Student: What surface does this binder cover?

Tutor: It covers a helix and the neighboring strands and loops of a putative restriction endonuclease from Eubacterium, where nonpolar side chains lie among charged ones. All the structures and effects we discuss are a model's predictions, plausible but unverified by measurement.

Student: The target sequence is: MTQVIRLEQGECTQCPEGNCELINGVVYEKAALDDKGVGAVRYLHAAYSKFRLAHRPLDKVADPQAELVLPQLENTILKPEIAVTVNGMEFPQWVVEFADDNNEEISYLLKPALYRDAGVTEYWVIDPDREVILIYSFERSGLVPLIIEGPQRIRVSIYKNFFLSYSDFFKYRGERK

The starting design, a 65-residue minibinder, is: QNYTPDEQAIIKEAEAVFNAHVYAVEKHGKHEGALEELENALAQYPNKAAAEVAIEMFKEYLAAQ

Co-folded model of the target and the binder:
Amino acid sequence: MTQVIRLEQGECTQCPEGNCELINGVVYEKAALDDKGVGAVRYLHAAYSKFRLAHRPLDKVADPQAELVLPQLENTILKPEIAVTVNGMEFPQWVVEFADDNNEEISYLLKPALYRDAGVTEYWVIDPDREVILIYSFERSGLVPLIIEGPQRIRVSIYKNFFLSYSDFFKYRGERK
Amino acid sequence: QNYTPDEQAIIKEAEAVFNAHVYAVEKHGKHEGALEELENALAQYPNKAAAEVAIEMFKEYLAAQ
């Protein structure tokens, strides 16, 4: 018997309960982030919340892991860590996902195409285990990401004046417990 | 060999997918099972032609290792 992976559309129409996503009817289970990943998530939310409230109070940000239905694909529901919709727009322009042990290739390979087709402007994949950030600016560079592997400030391209720090994403190394 | 604009777009998208997967494989040091992981990740890929080309590029990459 040859075990060949078939390229088939799945049949699920709703995301099951738990930490999972739905892509073209196929359920993908996400792994929990470890303490390093949780620290990076905390930095992201604190930094954006501060910027948004001070400078962009009318822009909308989805709750973490809120369901985001992709309009161009049936039965596709993603749960990004952040999804920002600039005031007056109908779909998020900035989306951030964290790579996890179950779905690294989904985050690096599949989701960039899905978010591009959905009309997202900028998609980030943050990989806490490797301390790398991949930034897809679809209008500027298509599916060729900018790869951030060391200390620098990174502008979030939908804003002229919002920067995040590579070092602040990954400096959390301690267990708080 | 002159590719049409549509074929050029497929090749360009496939190259981006291929390069991203090679980056992940080489950065993470996980060559074992990497073809299967690529195929699983691309099972729901919207541009089927680009996905098929990227998989063939990766098979050639593995053969050259």
């Amino acid at each position: 018997m040859t075990q060949v992976i078939r390229l088939e559309q799945g049949e699920c129409t709703q995301c099951p309960e738990g930490n999972c996503e739905l892509i073209n009817g196929v359920v993908y289970e996400k792994a929990a982030l470890d303490d390093k990943g949780v620290g990076a998530v905390r930095y992201l939310h604190a930094a954006y919340s501060k910027f948004r409230l001070a400078h962009r109070p009318l822009d909308k940000v989805a709750d973490p892991q809120a369901e985001l239905v992709l309009p161009q694909l049936e039965n596709t529901i993603l749960k990004p860590e952040i999804a920002v919709t600039v005031n007056g727009m109908e779909f998020p322009q900035w989306v951030v996902e964290f790579a996890d042990d179950n779905n690294e290739e989904i985050s690096y390979l599949l989701k960039p195409a899905l978010y591009r087709d959905a009309g997202v402007t900028e998609y980030w994949v943050i990989d806490p285990d490797r301390e790398v950030i991949l930034i897809y600016s679809f209008e500027r560079s298509g599916l060729v990401p900018l790869i951030i592997e060391g200390p620098q400030r990174i502008r979030v391209s939908i804003y002229k004046n919002f920067f995040l720090s590579y070092s602040d994403f990954f400096k959390y190394r301690g267990e708080r417990k | 060999q002159n590719y049409t604009p549509d074929e050029q777009a497929i090749i360009k998208e496939a190259e981006a997918v291929f390069n991203a997967h090679v980056y992940a494989v080489e950065k993470h040091g996980k060559h074992e099972g990497a073809l299967e992981e690529l195929e699983n990740a691309l099972a729901q890929y919207p541009n089927k032609a680009a996905a098929e080309v990227a998989i063939e590029m990766f098979k050639e990459y593995l053969a050259a290792q």

Each variant is compared with the working design, the best so far. Binder His21, in helix 1, rests against target Glu105 and Leu109. Does predicted binding survive His21Phe intact?

Tutor: No, it weakens greatly, and we keep histidine. The variant has no reliable placement on the target. Perhaps the larger, wholly nonpolar ring fits poorly beside the glutamate.

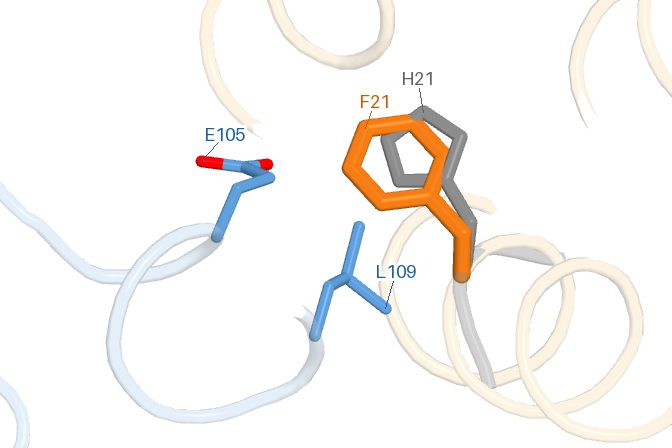
His21Phe is laid onto the earlier pose near target Glu105 and Leu109, with the old side chain gray, the new one orange and target residues blue. Dashes in these pictures mark polar contacts in a single prediction; the text counts only contacts that most of the models share.

Student: Binder Ala41, in helix 2, touches target Glu105. Is Ala41Tyr enhancing, neutral or detrimental for modelled affinity?

Tutor: Strongly detrimental, so alanine stays. No convincing bound arrangement emerges, which suggests there is too little room for an aromatic ring.

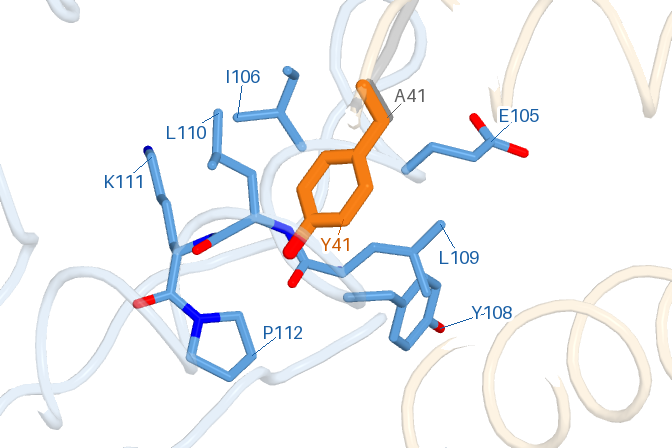
Ala41Tyr is superimposed on the earlier pose beside target Glu105, Ile106 and Leu109.

Student: Binder Ala20, in helix 1, only grazes target Tyr108 and Leu109. Is Ala20Met neutral for predicted binding?

Tutor: No, it is highly beneficial and enters the working design. Methionine packs against both residues and reaches target Leu134 and Pro145. Its flexible, nonpolar chain probably fills a hollow that alanine leaves empty, outweighing the loss of binder Gln44's hydrogen bond to the target Glu8 backbone.

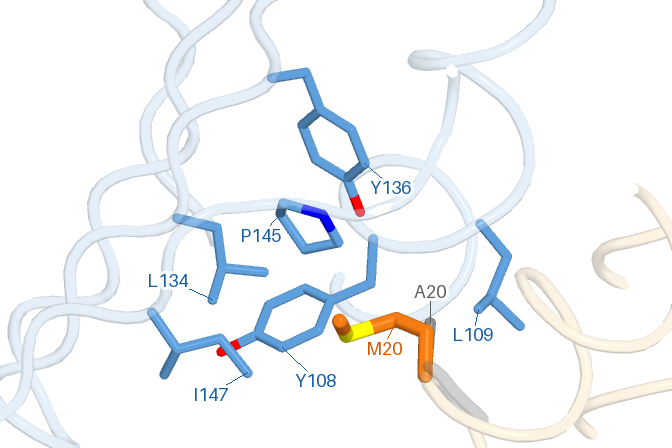
Ala20Met is shown among target Tyr108, Leu109, Leu134 and Pro145.

Student: Tyr45, in a binder loop, lies against target Leu110 and Ala113. Is Tyr45Ile an expected gain, a loss or neutral?

Tutor: A large loss, so we keep tyrosine. The binder's position becomes uncertain. Isoleucine is hydrophobic too, but its short, branched shape may not cover the surface as the ring does.

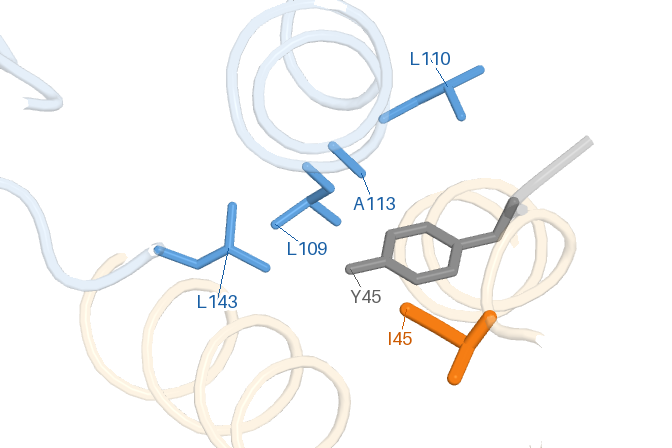
Tyr45Ile is laid onto the earlier pose near target Leu110 and Ala113.

Student: Binder Glu13, in helix 1, forms a salt bridge with target Arg116 and touches target Leu143. Does modelled binding survive Glu13Arg?

Tutor: No, it weakens sharply, and the substitution is dropped. The binder adopts a different pose, with Arg13 forming a salt bridge to target Glu105. Repulsion from target Arg116 plausibly disfavors the original arrangement, so a new salt bridge need not mean progress.

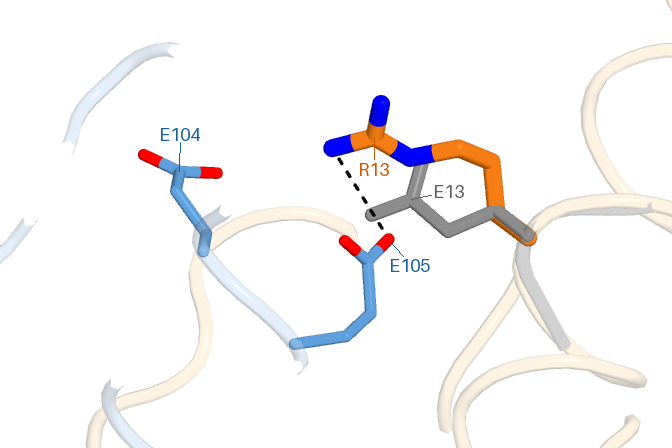
Glu13Arg is shown near target Glu104 and Glu105, with the old binder laid onto the new pose.

Student: How would you classify the predicted effect of Glu13Gln, at that same salt bridge?

Tutor: Strongly detrimental, so glutamate remains. The complex has no dependable pose. Glutamine is about the same size but uncharged, which points to the negative charge as the important feature.

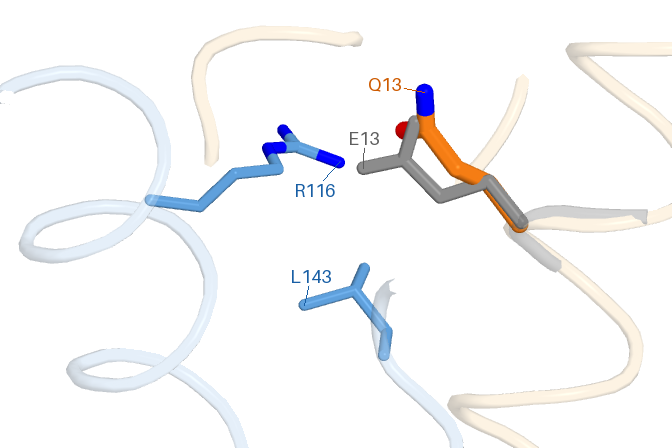
Glu13Gln is superimposed on the earlier pose beside target Arg116 and Leu143.

Student: Binder Glu37, in helix 2, sits against target Glu105, which is also negative. Is Glu37Arg neutral as far as computed binding goes?

Tutor: No, it is beneficial, and Arg37 joins Met20 in the working design. Arginine still packs on the target glutamate and now forms a salt bridge with it, probably turning repulsion into attraction.

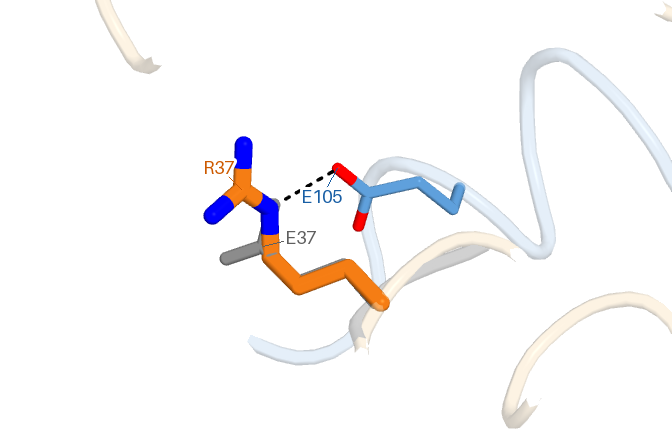
Glu37Arg is shown beside target Glu105.

Student: With binder Arg37 now paired to target Glu105, would you label Arg37Lys a gain, a loss or neutral?

Tutor: Neutral in the prediction, so arginine stays. Lysine touches the glutamate without a salt bridge, and binder His21 loses its contact there. That particular bridge seems dispensable.

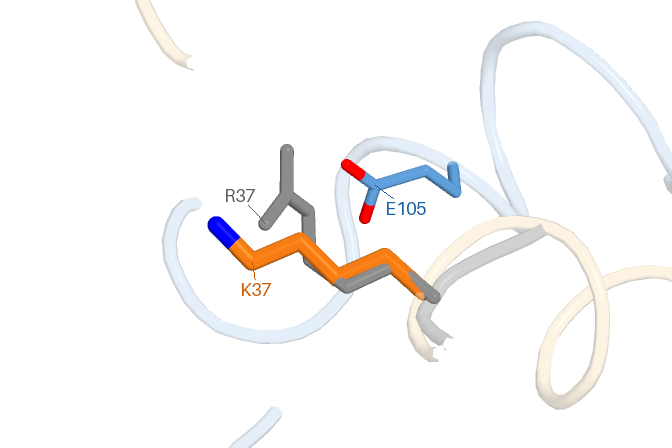
Arg37Lys is shown next to target Glu105.

Student: The backbone of binder Asn40, in helix 2, hydrogen-bonds to target Arg6, while binder Tyr45 touches target Ala113. Does predicted binding survive Asn40Val with Tyr45Lys?

Tutor: No, it weakens severely, and neither is kept. The binder cannot be placed with confidence. Losing the ring is a plausible cause, given Tyr45Ile, but valine is also a poor helix former, and this pair cannot separate the effects.

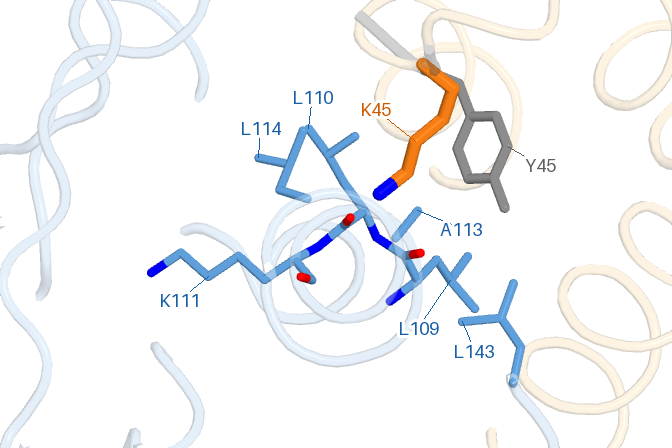
Tyr45Lys is laid onto the earlier pose near target Leu110, Ala113 and Leu114.

Student: Back at binder His21, against target Glu105 and Leu109, is His21Asn enhancing, neutral or detrimental?

Tutor: Neutral for modelled affinity, so histidine remains. Asparagine keeps only the leucine contact. Set beside the phenylalanine result, this suggests that the site suits a modestly sized polar residue and needs no ring.

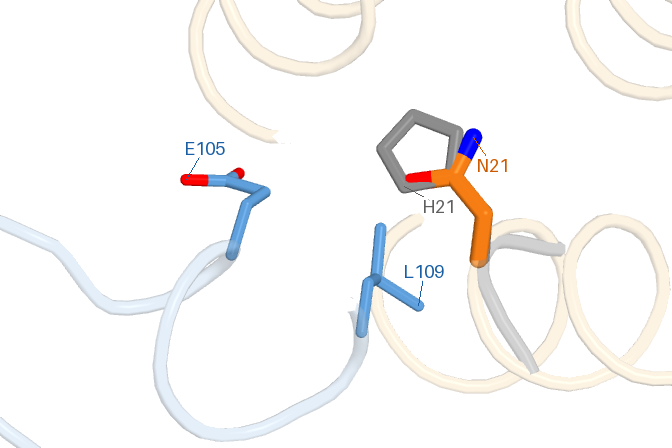
His21Asn is shown with target Glu105 and Leu109.

Student: Binder His28, in helix 1, touches target Tyr108 and Arg130 and hydrogen-bonds to the latter. Binder Glu36, in helix 2, has no consistent target contact. Is His28Gln with Glu36Tyr a neutral change?

Tutor: Yes, it is predicted to be neutral, and neither is adopted. Gln28 packs on target Arg130 and hydrogen-bonds to the target Asp129 backbone, while Tyr36 finds no lasting partner. Binder Val17 now touches target Leu109, and the binder's Ala24 backbone bonds to target Arg130. The contacts seem to be exchanged for others of similar worth.

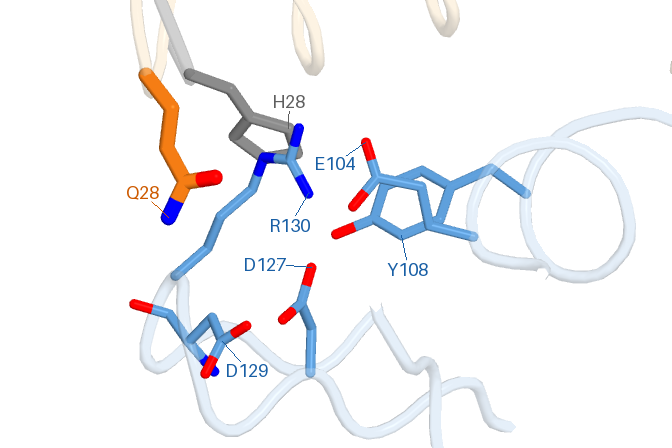
His28Gln is shown near target Tyr108, Asp129 and Arg130.

Student: Binder Asn40 has its backbone bond to target Arg6, and Gln44, in a binder loop, touches target Ile23 and hydrogen-bonds to target Asn24. How would you label Asn40Tyr with Gln44Tyr?

Tutor: Neutral for expected binding, leaving the working design unchanged. Tyr40 meets target Tyr28, and Tyr44 lies against target Asn24 and Val26. The new packing may just offset the lost hydrogen bonds.

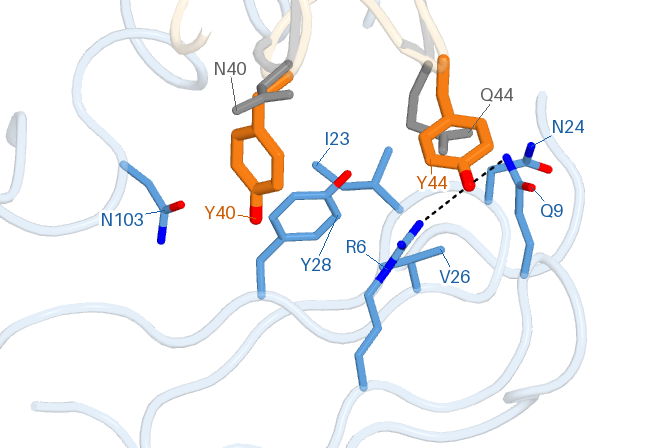
Asn40Tyr and Gln44Tyr are shown with target Arg6, Asn24, Val26 and Tyr28.

Student: Binder His28 still contacts target Tyr108 and Arg130. Does predicted binding survive His28Asn intact?

Tutor: Yes, intact, though without a gain, so histidine stays. Asparagine touches target Arg130 but gives up the hydrogen bond and the tyrosine contact. Two shifts may compensate: the binder's Ala24 backbone bonds to that arginine, and binder Lys30 no longer sits close to its like charge.

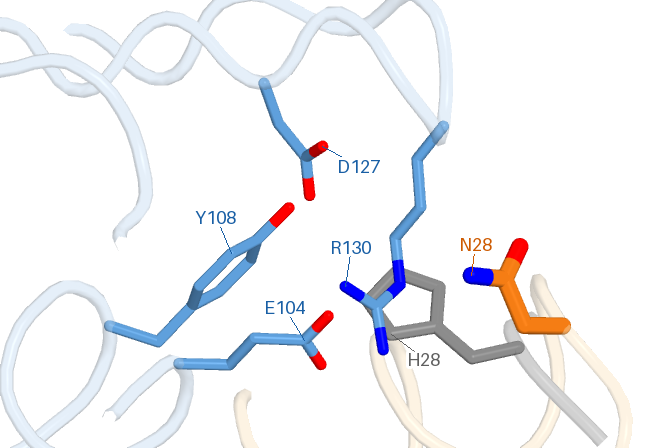
His28Asn is shown beside target Tyr108 and Arg130.

Student: Binder Lys27, in helix 1, forms a salt bridge with target Glu149, and binder Gln44 meets target Ile23 and Asn24. How would you classify Lys27Arg with Gln44Asn?

Tutor: Neutral for computed affinity, and neither is carried forward. Arg27 keeps the bridge, packs on that glutamate and hydrogen-bonds to the target Arg130 backbone. Asn44 loses target Ile23 but touches and bonds to target Asn24. Both substitutions preserve the original chemistry, which probably explains the tolerance.

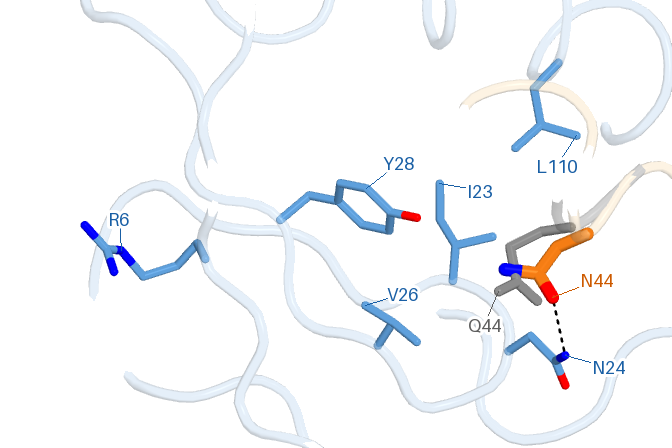
Gln44Asn is shown near target Ile23 and Asn24.

Student: Binder Ala24, in helix 1, touches target Tyr108, and binder Asn40 bonds through its backbone to target Arg6. Is Ala24Ile with Asn40Trp neutral for predicted binding?

Tutor: No, it is beneficial, and both enter the working design. Ile24 packs against target Glu104, Glu105, Tyr108 and Leu109, while Trp40 lies on target Tyr28 and Ile106. Binder Lys30 gains a salt bridge with target Glu105, which binder His21 stops touching. Binder Gln44 reaches target Tyr28, and binder His28 bonds to target Arg130 through its backbone instead of its side chain. The larger nonpolar residues probably bury more surface, but neither can be credited alone.

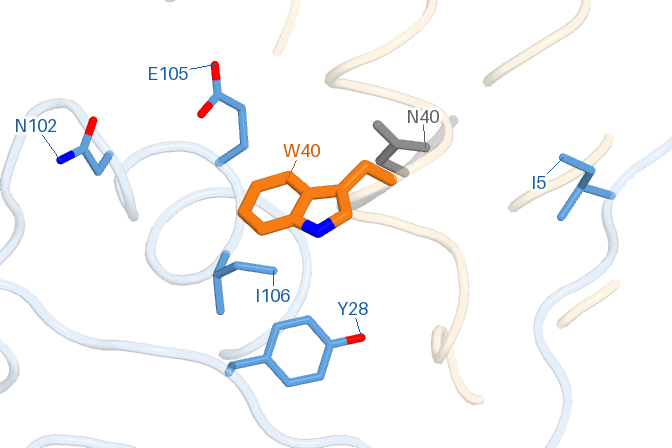
Asn40Trp is shown with target Tyr28 and Ile106.

Student: Binder Met20 nestles among target Tyr108, Leu109, Leu134 and Pro145. Is Met20Ile a gain, a loss or neutral?

Tutor: Neutral in the model, so methionine stays. Isoleucine misses target Leu134 but keeps the other partners, and binder Gln44 stops packing on target Asn24. Nonpolar bulk beyond alanine seems to matter more than exact shape.

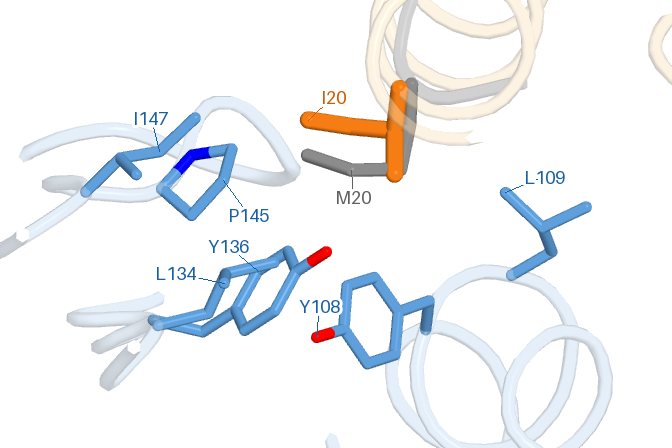
Met20Ile is shown among target Tyr108, Leu109, Leu134 and Pro145.

Student: Binder Ala16, in helix 1, touches target Leu143, and binder Ala41 touches target Glu105. Does modelled binding survive Ala16Ile with Ala41Ser?

Tutor: Yes, it is about the same, and both alanines remain. Ile16 adds a contact with target Val144, and Ser41 keeps alanine's partner. Serine's tolerance in this pair fits the idea that position 41 needs something small.

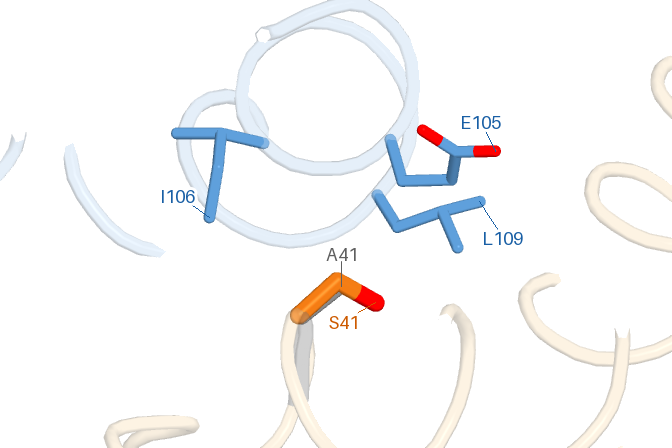
Ala41Ser is shown near target Glu105, Ile106 and Leu109.

Student: Binder Arg37 has its salt bridge to target Glu105. Is Arg37His enhancing, neutral or detrimental?

Tutor: Neutral for predicted affinity, so arginine is retained. Histidine touches the glutamate without bridging to it. Since lysine also serves, the earlier gain probably owes more to removing a negative charge than to making a salt bridge.

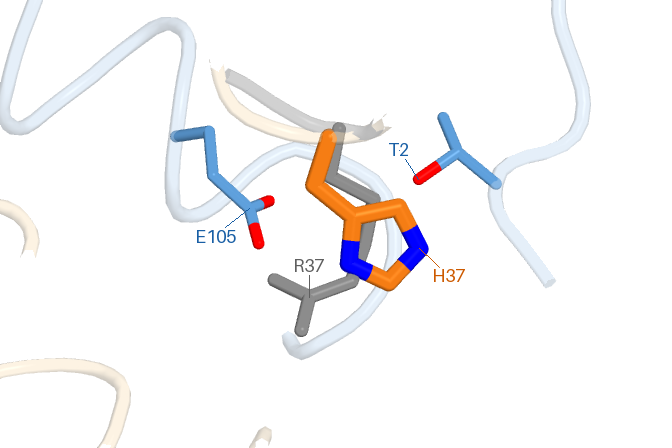
Arg37His is shown with target Thr2 and Glu105.

Student: Which design comes out best overall?

Tutor: The one carrying Ala20Met, Ala24Ile, Glu37Arg and Asn40Trp. It is predicted to bind far better than the start, and its interface is modelled with confidence.

Its sequence is: QNYTPDEQAIIKEAEAVFNMHVYIVEKHGKHEGALERLEWALAQYPNKAAAEVAIEMFKEYLAAQ

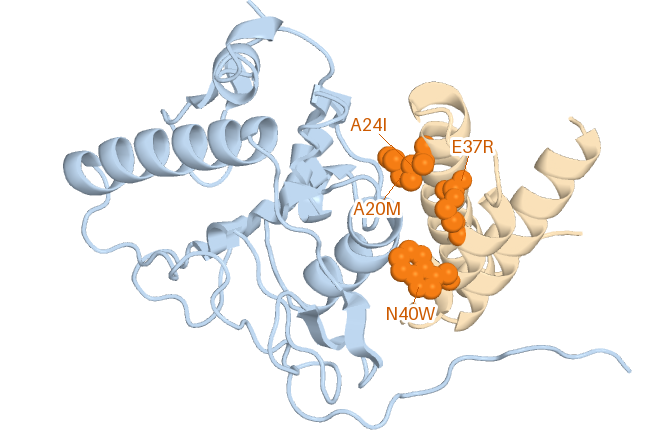
The whole final complex is shown with the target pale blue, the binder pale orange and the side chains that differ from the start as orange spheres.

Student: So what does this target want from a binder?

Tutor: The predictions favor nonpolar packing along the target helix and its neighbors. Binder position 20 suits methionine or isoleucine, against target Tyr108, Leu109 and Pro145. Binder Ile24 and Trp40 help as a pair, the tryptophan extending the packing to target Tyr28 and Ile106. Binder Tyr45 is best left in place over target Leu110 and Ala113.

Around that packing, they favor a negative charge at binder position 13, facing target Arg116, and arginine, lysine or histidine at 37, facing target Glu105. Lysine or arginine at binder position 27 pairs with target Glu149, while binder positions 28 and 44 appear more forgiving.

The predictions argue against removing the binder's charge at 13, placing glutamate at 37 or giving up the ring at 45. They also favor adding bulk only where there seems to be room: histidine or asparagine rather than phenylalanine at 21, and a small side chain rather than tyrosine at 41.